The target was a glutamine amidotransferase domain-containing protein from leotiomyceta.

Target sequence: MASKLRIAVLECDTPIDTVRNQYGTYGDIFEAFFQRGVGALKDSGHAVDLEVSKWDVVEAQQYPDMDTVHGILITGSKHCSFDDQPWIAKLVAYVQKAYQLGQPRVLGVCFGHQIIARALGASVGRNDAGWEISTCQVQLTTEGSALMGGRESLTLHQMHRDIVLDIPKGITGLGFSDRCLVQGLYLPRRLLSFQAHPEFNEKIMSEILAVRRNQAIFTQEMFEDGQARAPLAHDGNLVARVSCKFLLDP

Starting minibinder sequence: MSKLAKLLLKALTKFIKKYISPVSFEQVVRVISAYLPEEEAKEVEKAYKKEYKKIVKEYKKRQ

All structures and binding effects described here were predicted by computation, and none was measured.

Upon the binder mutations S21K and Y35F, the complex was predicted to form less readily than with the starting design, which remained the template (the best design so far, on which each step built). The binder's loop residue S21 had only grazed target D128. Its Y35, in helix 2, had lain against target T141, I167, G173 and F176 and hydrogen-bonded to the backbone of G175 and L181. Phenylalanine lacks the hydroxyl for such bonds, a plausible cause, although the variant could not be placed reliably on the target.

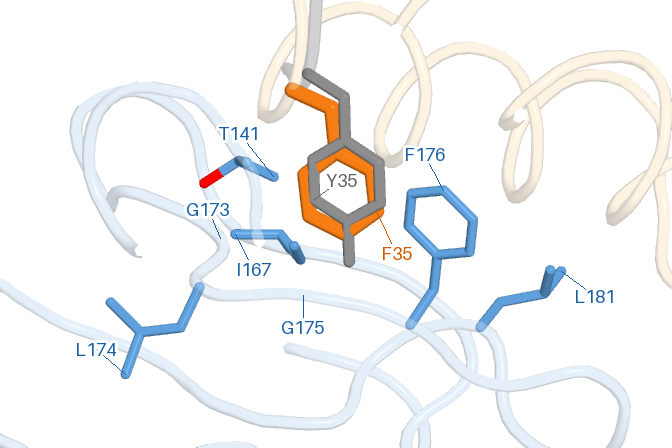
Binder mutation Y35F, with the old side chain gray, the new one orange, and target residues including G175, F176 and L181 blue. Dashes in these pictures mark polar contacts in a single prediction; a bond that most other predictions lack is treated as absent in the text.

Our calculations indicated that K3R, Y19F and Y35W together strongly disfavored complex formation. In the template, K3 in helix 1 formed a salt bridge with target E152, and Y19 in the loop rested on target D128 and A129. Arginine kept the charge and phenylalanine the ring, so suspicion fell on the bulky tryptophan, but no dependable model of the complex emerged to confirm it.

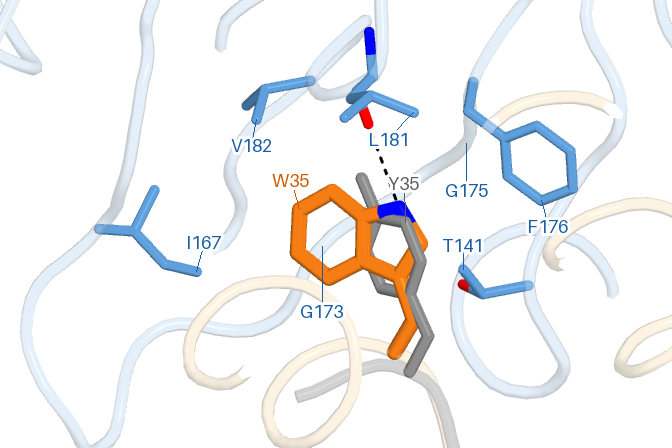
Binder mutation Y35W beside target T141, I167, F176 and L181.

Relative to the template, L12F, P22Y and Y35K made the predicted interaction far weaker. Binder L12 in helix 1 had contacted target L181, while P22 in helix 2 had only brushed target R126, D128 and L165. The variant's placement was uncertain. Lysine may have put a charge where a ring fitted, and the new aromatic residues may have crowded their surroundings.

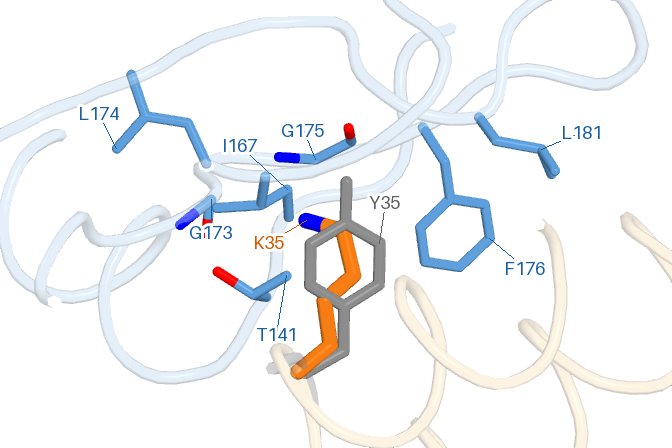
Binder mutation Y35K, overlaid on the template's pose, near target I167, G175 and F176.

With L7W, L12F and Y35W, the complex was expected to form much less readily. The binder's L7, in helix 1, had shared target F176 with Y35. All three mutations enlarged side chains already touching the target, which suggested overpacking, though no trustworthy structure was obtained.

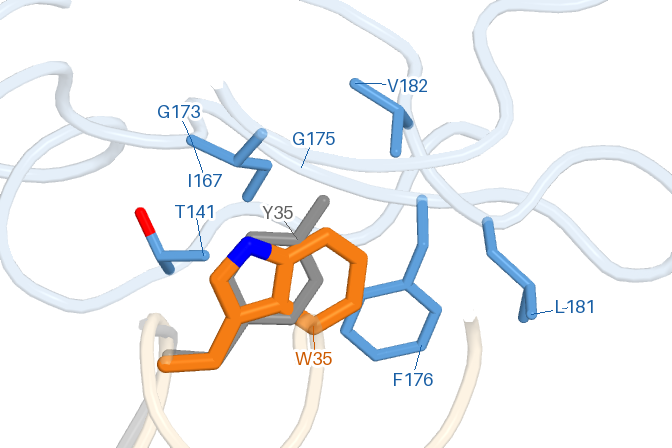
Binder mutation Y35W among target G173, F176, L181 and V182.

The calculations indicated that L8N, K14S and Y19H heavily disfavored complex formation. In binder helix 1, L8 had leaned on target F176 and K14 had formed a salt bridge with target D178. This step removed a hydrophobic side chain and a positive charge while altering the loop's ring. Without a reliable bound model, any of these could have been responsible.

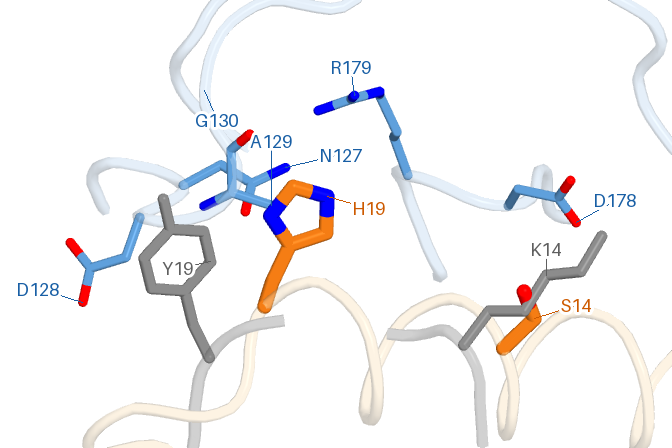
Binder mutations Y19H and K14S, overlaid on the template's pose, near target D128, A129 and D178.

Compared with the template, Y35F alone made the computed interaction far weaker, and no convincing bound arrangement was found. Only a hydroxyl had been removed, so its hydrogen bonds to the target backbone at G175 and L181 appeared central. The contacts did not explain why the penalty had been smaller alongside S21K.

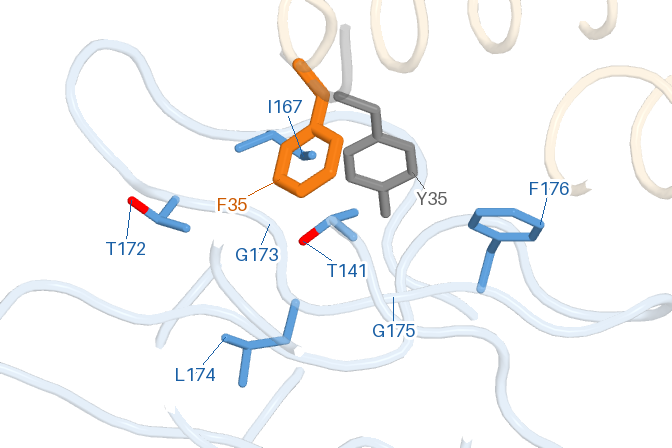
Binder mutation Y35F, overlaid on the template's pose, beside target T141, G175 and F176.

Upon L4S and R30H, the complex was predicted to form far less readily. Binder L4 in helix 1 had covered target T141 and F176, and R30 in helix 2 had paired with target D166. Serine offers little nonpolar surface and histidine is mostly uncharged, so both contacts may have suffered, but the variant's position was too uncertain to tell.

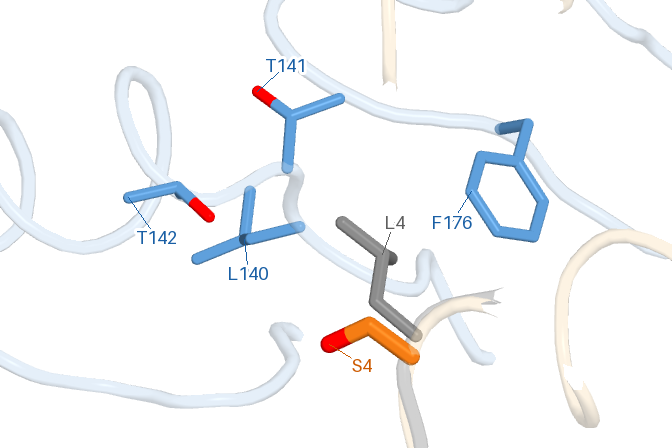
Binder mutation L4S near target T141 and F176.

Our calculations indicated that K18H and Q27R favored complex formation, and this variant became the template. In binder helix 1, K18 had sat near the like charge of target R179, whereas H18 contacted target D128 and A129 and hydrogen-bonded to the D128 backbone. In helix 2, Q27 had scarcely reached target S123, L165 and D166, whereas the longer R27 hydrogen-bonded to S123 and lay along L165. Relief of repulsion, the added contacts, or both could have accounted for the gain.

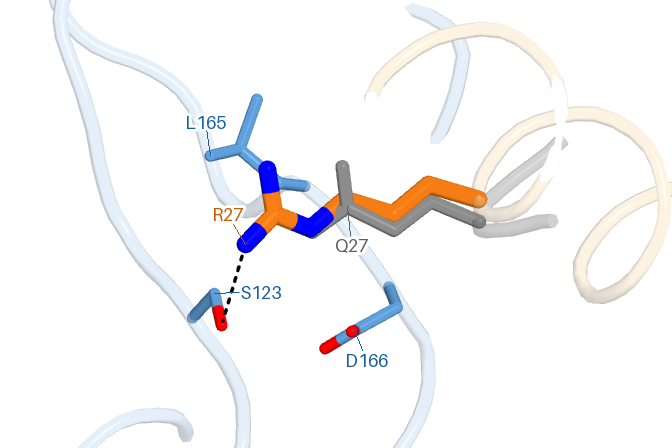
Binder mutation Q27R with target S123, L165 and D166.

Relative to this template, L12A made the predicted interaction far stronger, and it was carried forward. Leucine had pressed against target L181, which alanine hardly touched. Meanwhile, binder F15 shifted from target D178 and R179 to I163, and binder Y19 gained contact with target N127 and a hydrogen bond to the R126 backbone. The smaller side chain probably let its neighbors settle better, outweighing the loss of the salt bridge between binder R30 and target D166.

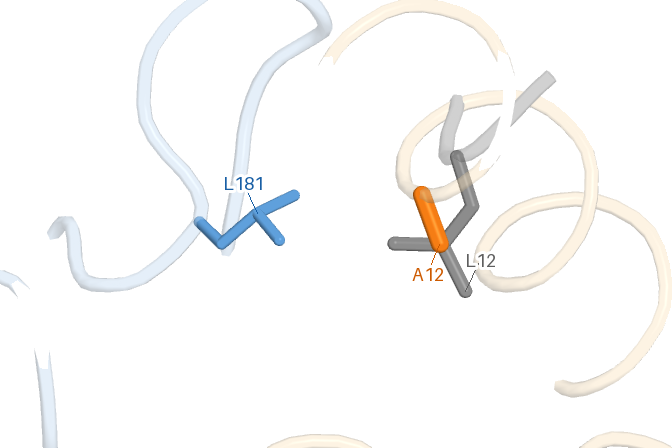
Binder mutation L12A facing target L181.

When Y35F was made in the new template, the modelled complex formed much less readily. The ring still lay against target T141, I167, G173 and F176 and also touched L181, but the backbone hydrogen bonds were gone. Neither this packing nor the return of binder R30's salt bridge compensated, again pointing to the hydroxyl.

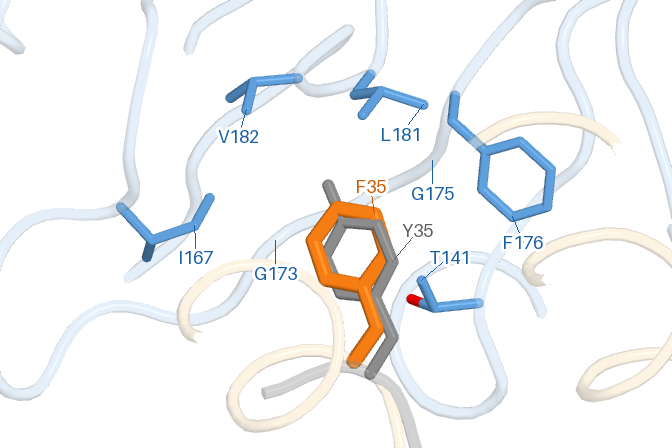
Binder mutation Y35F surrounded by target T141, I167, G175, F176 and L181.

By our calculations, L4F, A12T and F15K disfavored complex formation. In binder helix 1, F4 additionally reached target Q139 and L140, T12 pressed on target L181, and K15 gave up target I163 while hydrogen-bonding to the backbone of D178 and R179. Binder K3 and K14 lost their salt bridges. The new contacts apparently failed to repay these losses, though no single mutation could be blamed.

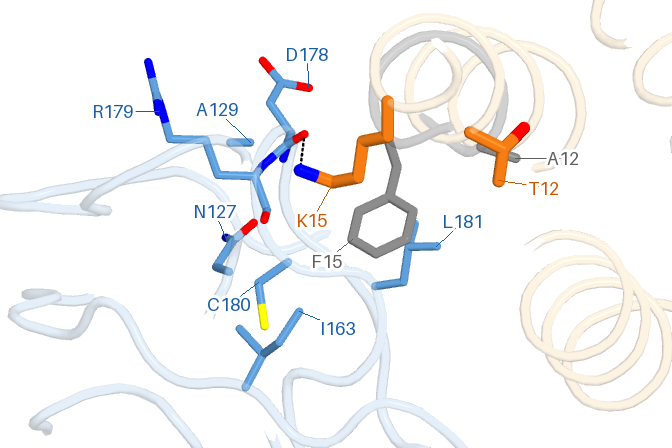
Binder mutations F15K and A12T near target I163, D178, R179 and L181.

Against the template, L8D made the expected interaction far weaker and left no credible bound structure. Binder L8 had joined L4, L7 and A11 around target F176. Aspartate probably failed there because burying a charge against a nonpolar ring strips away water without supplying a partner.

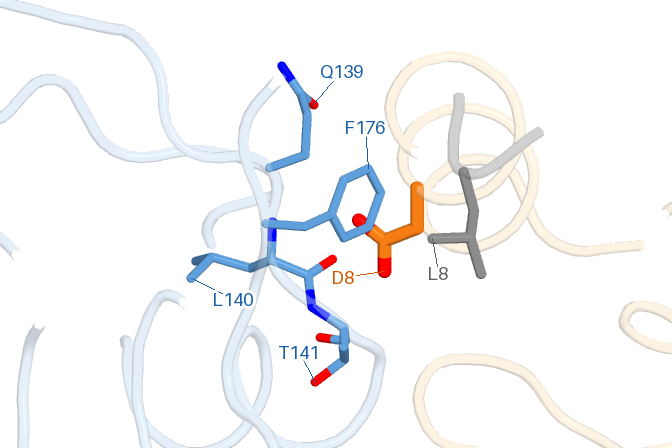
Binder mutation L8D, overlaid on the template's pose, near target T141 and F176.

Upon V31A, in helix 2, the complex was predicted to form far less readily. Valine had only skimmed target L165, L181 and V182, and alanine kept a faint contact with L181, so direct contacts explained little. However, binder R27 lost its hydrogen bond to target S123 and a salt bridge with target D166, suggesting that valine helped hold the helix in position.

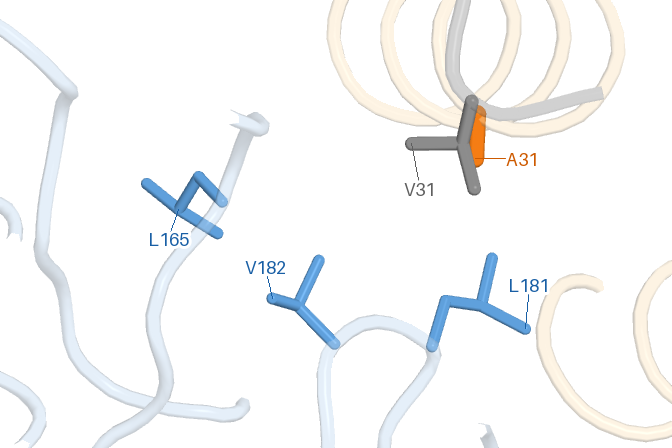
Binder mutation V31A beside target L165, L181 and V182.

Our calculations indicated that Y19N, P22K and R30G favored complex formation, and all three entered the template. In the binder loop, N19 kept hydrogen bonds to target N127 and the D128 backbone, but lost tyrosine's packing and its bond to target R126. Binder positions 22 and 30 had no lasting target contact before or after. A compact polar residue seemed sufficient at 19, but the contacts did not explain the gain.

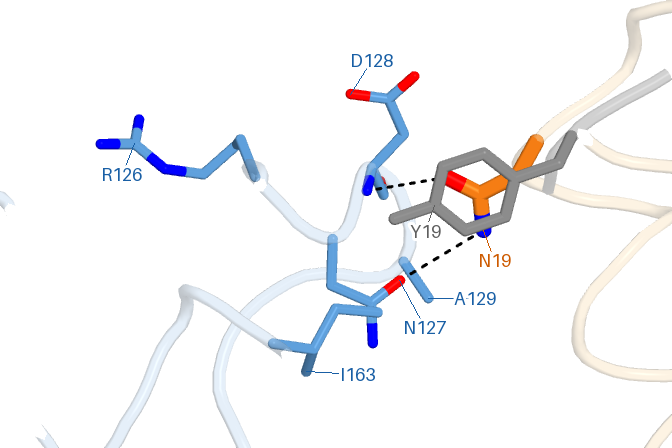
Binder mutation Y19N with target R126, N127 and D128.

Relative to that template, L4E made the predicted interaction weaker, and it was not kept. Glutamate still touched target T141 and added hydrogen bonds to T142, but lost F176. Covering that ring was probably worth more than the new polar contacts.

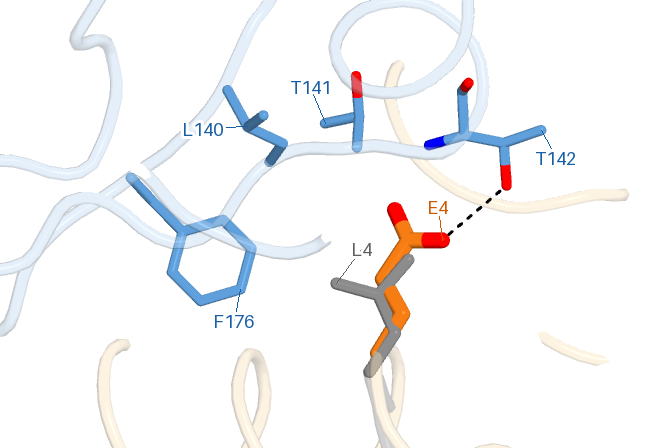
Binder mutation L4E near target T141, T142 and F176.

The best design overall carried L12A, K18H, Y19N, P22K, Q27R and R30G. It was predicted to bind far better than the start, with a confidently modelled interface.

Final sequence: MSKLAKLLLKAATKFIKHNISKVSFERVVGVISAYLPEEEAKEVEKAYKKEYKKIVKEYKKRQ

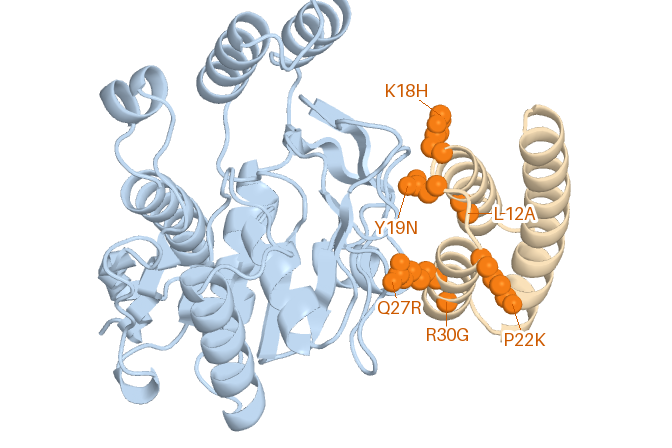
The whole final complex, with the target pale blue, the binder pale orange, and side chains differing from the start as orange spheres.

The predictions favored a binder that surrounded target F176 with nonpolar side chains at positions 4, 7, 8 and 11, and kept tyrosine at 35 to hydrogen-bond to the target backbone at G175 and L181. They also favored a small alanine at binder position 12 and valine over alanine at 31, with F15 resting on target I163 and L181, and V28 on L181.

Around this core, the preferred binder paired K3 with target E152, K14 with target D178, H18 with target A129, N19 with target N127 and D128, and R27 with target S123, L165 and D166, although none of these binder positions was varied alone. The predictions argued most clearly against removing the hydroxyl at 35, placing acidic residues at 4 or 8, shrinking 31, or keeping a bulky side chain at 12.